Minibinder substitutions against a bacterial radical SAM domain protein

Target, a bacterial radical SAM domain protein (possibly a single domain of it): MHFHGPIIRPQTDADSLFIEVTAGCSHNACTFCNFYKDTPFMVAPLSQIEEDLKEAKREWPNAKSIWASGGNPFVLSTEKQIAVWDLMKKYYPDARISTYATISDFKQKSVEDIKKIKAHGLDEIMIGIETGDDDVLSFVNKGYTAQDILDAGKKMDEAGITYRMIYLGGLAGKGKLVESAKKSAQIFNQIHPYYMMLTNVSVLPGTKLYNQMQAGEWTEATEKERIEEIRTLIAELNIPITINSGTSTSSVRFEVTLPQEKEQILSELDKTIDQFDEQTEAALAQWRHSMRAV

Starting minibinder, 82 residues: GRKRARLEAILQDGNKVILILNVFRPGTTFSYAKGVSVDLRNGDQRRVFERILRAWRRVQRHPHRRLRFTIDYADYEIEISN

Co-folded model of the target and the binder:
């Protein structure tokens, strides 16, 4: 198995077969992330992918889920993706194939391109949306806008491809998280992901965000405010969706399906906010500052 | 009854240790993080912490192990696992 840099395994799919398709990130300019800092963007040759699939077939002959690894393999041209998906289906004809995308990857792909990609075996896309708040998207240099999120969602709906999203809490900074969550929900209510992974930002040394915090340009929110952000986001969401909070950066953990469990999860979040004390705040903040990943 | 939790982290601030617990809400999938202090100047609390720390290190070496402890003075039953 070949990996030319570090990989991110989503917690929900950690047991999937991971095959390198790209390494690094084609954007690689977000202020909060240093994960791909020292990994130049590269595309794995089809010969390497096939070699890795042959090895995987010997070790895991019955794998039912394959993850095309890399920051955003969906950036690849339609023709390159089709070649990759066809190759994966050659070795694992019954496996579900998932990959990462950014919203920007949809700017150069038509609905017909996405339909072709789906027809060749890509079953779902995981999208690091992070936020639907234009001020925050600009501040963290994500390279797209809330309107781009809506446009990508429309393309995916028309193509009939299934997608999940990642929300990254805490990005707006102290005193701004609740307002930012309302802006994000406004956008997310207009798209149709079936699943949302809730994550929370840790300010890592070596990132631009860390330097901005040290310079007083951005202030890290409290751990209590991060829970209030999550509560607000869920309260404002009106789409059917499964929401999971379960990463190591999460101070509240759950999996709920909206709308059926909305009132129940809001009640649990309210109880947690009401009992939140200064000792817990200090301990969670200290723990977050010891983390090495987002 | 006693709250059920999983140990997530151990932090030290001088003679005070803070256990980061993930506390389970009964009958739900919900859990929340809580800081629980251990005062190393208290002999009983120090002995509880020493057992927890040994178990924590053991689980880091043997990731399939699950160990359970009671923190009577704070009313928790905790699981230590990887």
């Amino acid at each position: 198995m070949h990996f030319h840099g570090p990989i991110i395994r989503p917690q929900t799919d950690a047991d999937s077969l991971f095959i390198e398709v790209t390494a690094g990130c084609s954007h690689n300019a977000c202020t909060f992330c240093n994960f791909y800092k020292d990994t130049p963007f590269m595309v794995a040759p089809l010969s390497q992918i096939e070699e890795d699939l042959k090895e995987a077939k010997r070790e895991w002959p019955n794998a039912k889920s394959i993850w095309a690894s890399g920051g955003n393999p969906f950036v690849l041209s339609t023709e390159k993706q089709i070649a990759v998906w066809d190759l994966m289906k050659k070795y694992y004809p019954d496996a579900r194939i998932s990959t990462y995308a950014t919203i920007s990857d949809f700017k150069q792909k038509s609905v017909e391109d996405i339909k072709k990609i789906k027809a060749h075996g890509l079953d779902e896309i995981m999208i690091g949306i992070e936020t639907g708040d234009d001020d925050v998207l600009s501040f963290v240099n994500k390279g797209y806008t809330a309107q781009d999120i809506l446009d990508a969602g429309k393309k995916m709906d028309e193509a009939g491809i299934t997608y999940r999203m990642i929300y990254l809490g805490g990005l707006a900074g102290k005193g701004k998280l609740v307002e930012s969550a309302k802006k994000s929900a406004q956008i997310f209510n207009q798209i149709h992901p079936y699943y949302m992974m809730l994550t929370n930002v840790s300010v890592l040394p070596g990132t631009k965000l860390y330097n901005q915090m040290q310079a007083g340009e951005w202030t890290e929110a409290t751990e209590k405010e991060r829970i209030e952000e999550i509560r607000t986001l869920i309260a404002e969401l009106n789409i059917p969706i499964t929401i999971n909070s379960g990463t190591s950066t999460s101070s509240v953990r759950f999996e709920v399906t909206l709308p059926q469990e909305k009132e129940q999860i809001l009640s649990e979040l309210d109880k947690t906010i009401d009992q939140f004390d200064e000792q817990t705040e200090a301990a969670l903040a200290q723990w977050r500052h010891s983390m090495r990943a987002v | 009854g006693r709250k059920r939790a999983r140990l997530e982290a151990i932090l030290q601030d001088g003679n005070k240790v803070i256990l980061i617990l993930n506390v389970f809400r009964p009958g739900t999938t919900f859990s929340y993080a809580k800081g629980v202090s251990v005062d190393l100047r208290n002999g009983d609390q120090r002995r509880v912490f020493e057992r927890i720390l040994r178990a924590w290190r053991r689980v880091q070496r043997h990731p399939h192990r699950r160990l359970r402890f009671t923190i009577d003075y704070a009313d928790y039953e905790i699981e230590i696992s990887n």

Every structure and every effect on binding described here was computed, and none was measured.

Design 1. The substitution F30D, in a loop of the starting binder, was predicted to be severely harmful. F30 had nestled among target residues V252, F254, I265, E268 and L269, whereas the aspartate variant could not be placed on the target with confidence. That patch is mostly nonpolar, so a short, charged side chain probably covered it poorly and was costly to bury. The starting design remained the incumbent, the best so far.

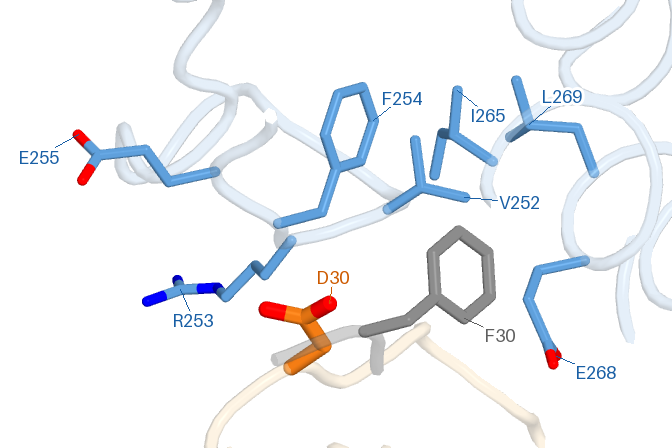
Binder substitution F30D, with the old side chain in gray, the new one in orange and target residues, including V252, F254, I265 and L269, in blue. Dashes in these pictures mark polar contacts in a single prediction; a bond that most other predictions lack is treated as absent in the text.

Design 2. With L11R and F30P together, the modelled interface deteriorated sharply. Binder L11, on the first strand, had touched target A283 and Q286, and F30 had covered the nonpolar patch. No reliable bound arrangement emerged for the variant. Losing the aromatic ring was a plausible cause, given design 1, but the two substitutions could not be judged separately. Neither was kept.

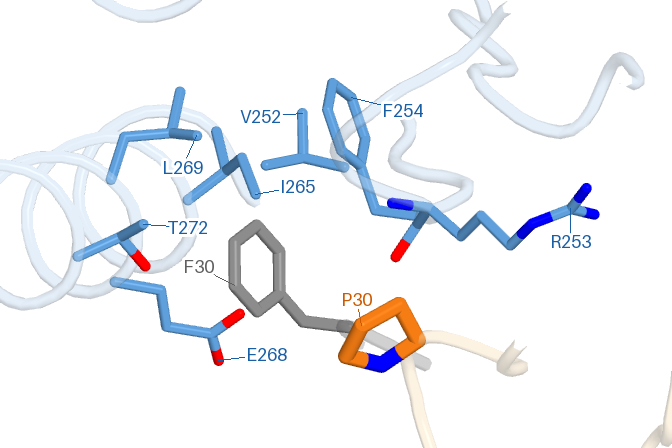
Binder substitution F30P, with target residues including V252, F254, I265 and L269.

Design 3. G35S, on the binder's third strand, was predicted to be neutral. The glycine backbone had hydrogen-bonded to target Q279 and T280, while serine bonded only to Q279. Elsewhere, binder S37 gained a hydrogen bond to Q279, but binder L11 and I18 lost contact with target A283 and Q279, respectively. These gains and losses may have cancelled out, and the incumbent kept its glycine.

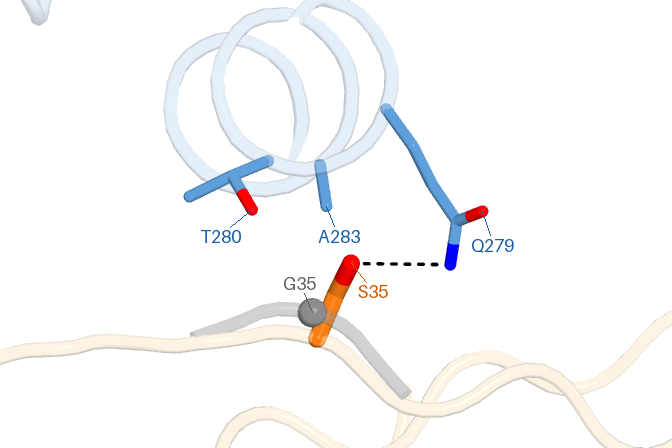
Binder substitution G35S beside target Q279, T280 and A283.

Design 4. A33P, on the same strand, was predicted to be beneficial. Alanine had touched target S251 and L284 and made a backbone hydrogen bond with S251. Proline, which has no amide hydrogen, lost that bond but kept both contacts and added target T280. Binder Y32 also lost its hydrogen bond to target Q275. The ring may have filled the space better or stiffened the backbone enough to outweigh both losses. This design became the incumbent.

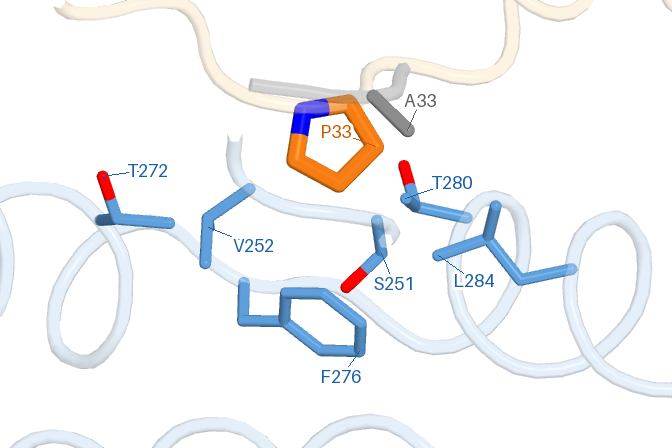
Binder substitution A33P, with target residues including S251, V252, T280 and L284.

Design 5. The loop substitution R25I left the modelled interface about as good as before. Binder R25 had formed a salt bridge with target E268 while lying near the like charge of target K271. Isoleucine still touched E268 but had neither electrostatic interaction, so the lost attraction may have been balanced by relief of the repulsion. The incumbent stood.

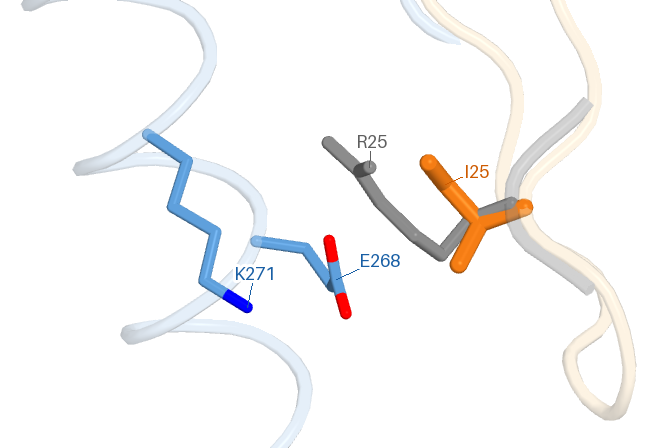
Binder substitution R25I near target E268 and K271.

Design 6. T29S, also in a loop, was predicted to be harmless. Serine preserved the hydrogen bond from binder T29 to the backbone of target E255 but gave up a contact with target F254, and binder R25 no longer lay close to target K271. The threonine methyl group apparently contributed little. The substitution was not carried forward.

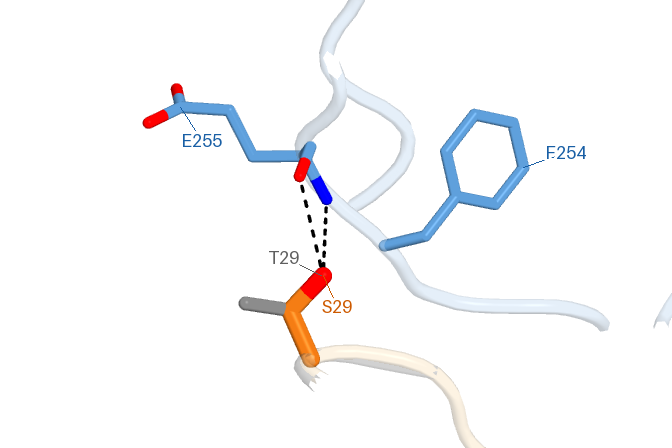
Binder substitution T29S next to target F254 and E255.

Design 7. For F30Q, the prediction was strongly deleterious. Where the binder's phenylalanine had lain against target V252, F254, I265, E268 and L269, glutamine yielded no trustworthy model of the complex. Glutamine is polar but uncharged, which suggested that charge alone had not explained design 1 and that the large nonpolar surface mattered. The incumbent was unchanged.

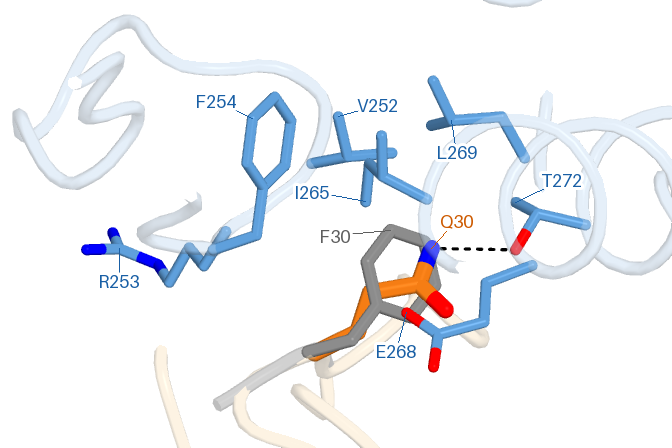
Binder substitution F30Q, with target residues including V252, F254, E268 and L269.

Design 8. F30Y was predicted to be neutral. The binder's tyrosine retained all the phenylalanine contacts and added hydrogen bonds to target T272 and the backbone of target E268. Alongside the aspartate, proline and glutamine variants, this pointed to the aromatic ring as the useful feature. The new bonds may only have repaid the cost of taking a hydroxyl out of water. F30 stayed in the incumbent.

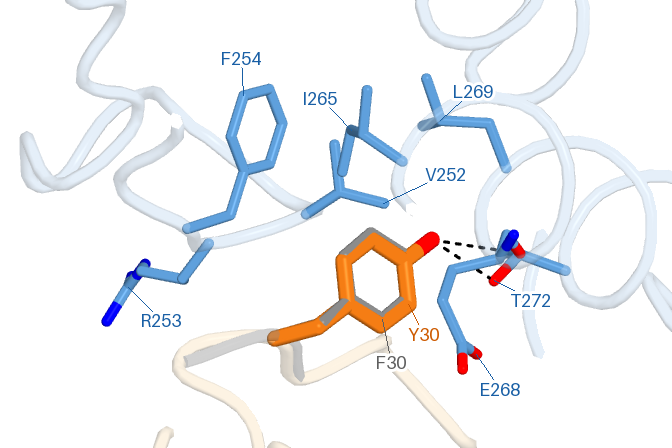
Binder substitution F30Y, with target residues including F254, E268, L269 and T272.

Design 9. When E8Q and N15D were made together, the modelled interface improved. On the binder's first strand, E8 had touched target W287 and formed a salt bridge with target R253, and glutamine kept only the W287 contact. Binder position 15, in a loop, had no persistent target contact before or after. Meanwhile binder L11 reached W287, and binder P33 reached target V252. Closer nonpolar packing may have outweighed the salt bridge, although neither substitution could be credited alone. Both passed into the new incumbent.

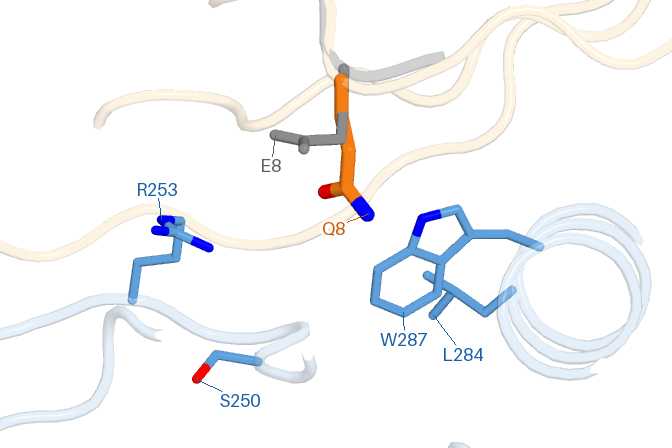
Binder substitution E8Q with target S250, R253, L284 and W287.

Design 10. L53R, in the binder's helix, was predicted to be helpful. Neither leucine nor arginine made lasting contact with the target, and the only change at the interface was that binder L11 no longer touched target W287. The contacts therefore did not explain the gain. This design took over as the incumbent.

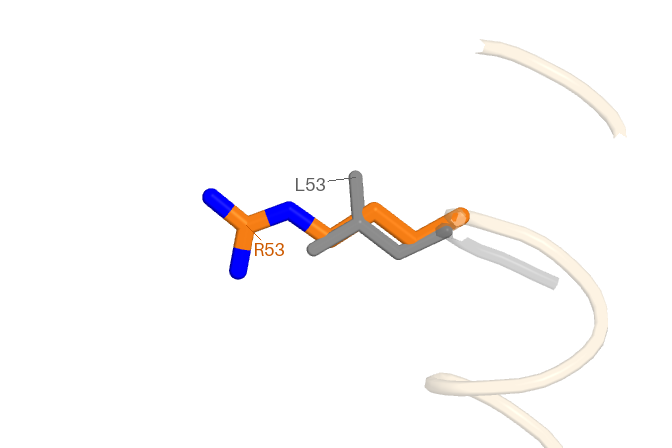
Binder substitution L53R, with no target residue near enough to be drawn.

Design 11. Q8M was predicted to be harmless. Methionine leaned on target W287 as the binder's glutamine had, and binder N22 gained a hydrogen bond to the backbone of target S251. Both side chains are uncharged and similar in length, so either could presumably cover that part of the tryptophan. The incumbent retained Q8.

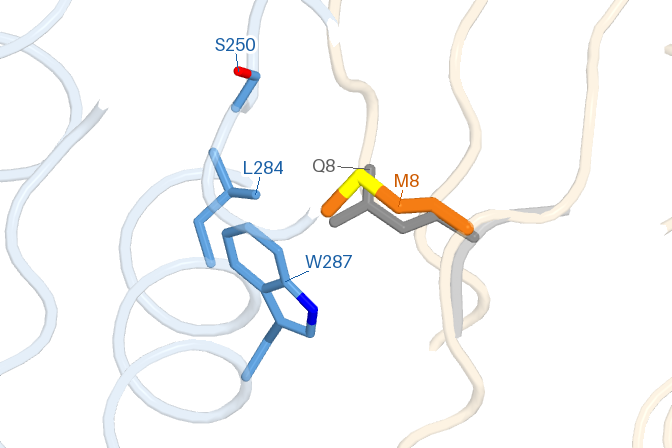
Binder substitution Q8M beside target S250, L284 and W287.

Design 12. With L11T, the modelled interface neither improved nor deteriorated appreciably. Threonine met target A283 and Q286 just as the binder's leucine had. Binder I18 gained a contact with A283, while binder S37 lost a hydrogen bond to target Q279. A smaller, partly polar side chain thus seemed sufficient here, but the substitution was not kept.

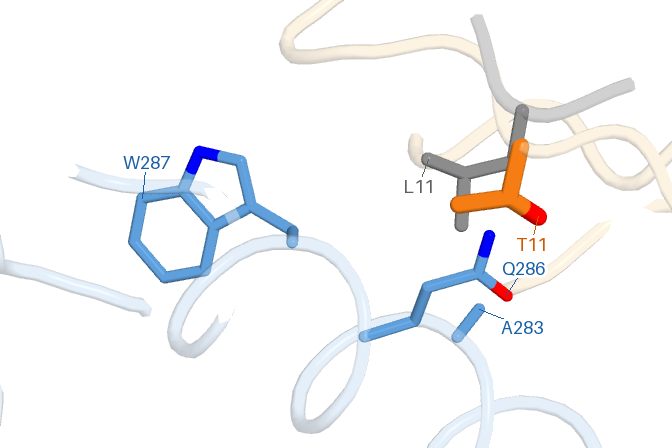
Binder substitution L11T near target A283, Q286 and W287.

Design 13. The prediction for I80V, on the binder's fifth strand, was neutral. Neither residue engaged the target consistently, and trimming a single carbon from the side chain probably disturbed the fold very little. The incumbent held.

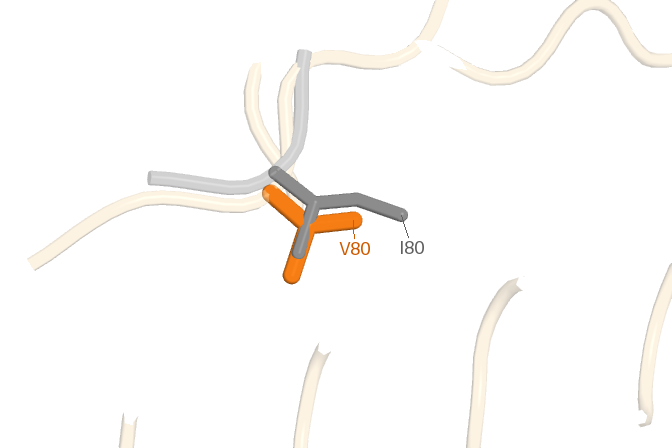
Binder substitution I80V, with no target residue within drawing range.

Design 14. G27Y, in a binder loop, was predicted to be harmless. Like glycine, tyrosine found no stable partner on the target. An aromatic ring apparently offered little without a surface to rest against, and it was not adopted.

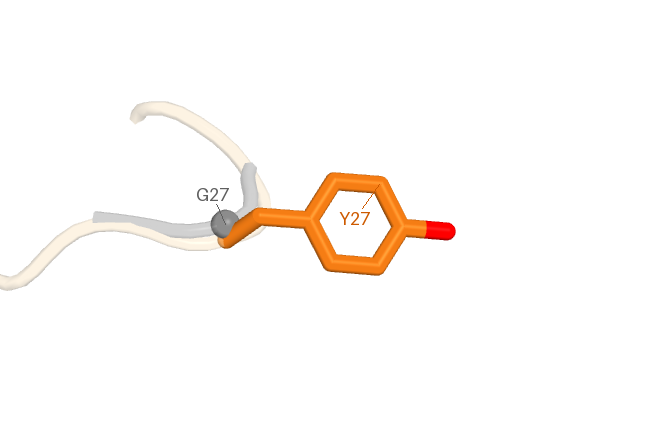
Binder substitution G27Y, with no target residue close enough to show.

The best overall was design 10, which carried E8Q, N15D, A33P and L53R and was predicted to be far better than the start, with a confidently modelled interface.

Final sequence: GRKRARLQAILQDGDKVILILNVFRPGTTFSYPKGVSVDLRNGDQRRVFERIRRAWRRVQRHPHRRLRFTIDYADYEIEISN

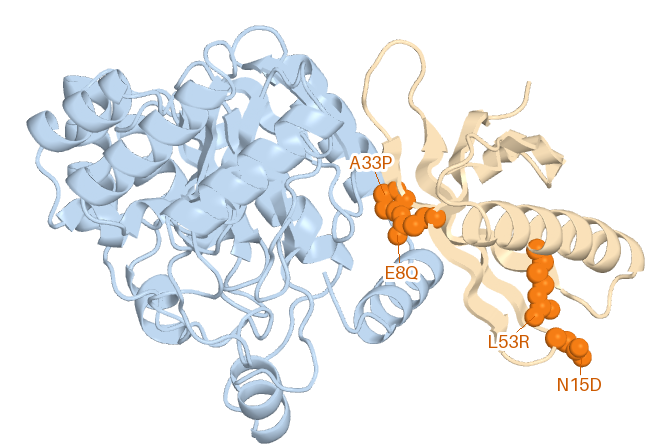
The whole final complex, with the target in pale blue, the binder in pale orange and the side chains that differ from the start as orange spheres.

Above all, the predictions favored an aromatic residue, phenylalanine or tyrosine, at binder position 30, facing target V252, F254, I265, E268 and L269. They also favored proline over alanine at binder position 33, against target S251, V252 and L284. Around these, the best model had hydrogen bonds from binder T29 and S31 to the target backbone at E255 and R253. Binder Y32 rested on target T272 and Q275, and binder K34 supplied a positive charge to target D277. Binder G35 hydrogen-bonded to target Q279 and T280, with binder S37 also reaching Q279.

Binder positions 8, 11, 18 and 20 covered the target helix from Q279 to W287, and uncharged side chains suited the predictions there: glutamine or methionine at 8, leucine or threonine at 11, and isoleucine at 18 and 20, which were never varied. R53 was favored for reasons the contacts did not reveal, and Q8 and D15 only as a pair. The chief thing the predictions warned against was exchanging the ring at position 30 for a nonaromatic polar or charged residue, and probably for proline. They gave little reason to pursue extra hydrogen bonds for their own sake.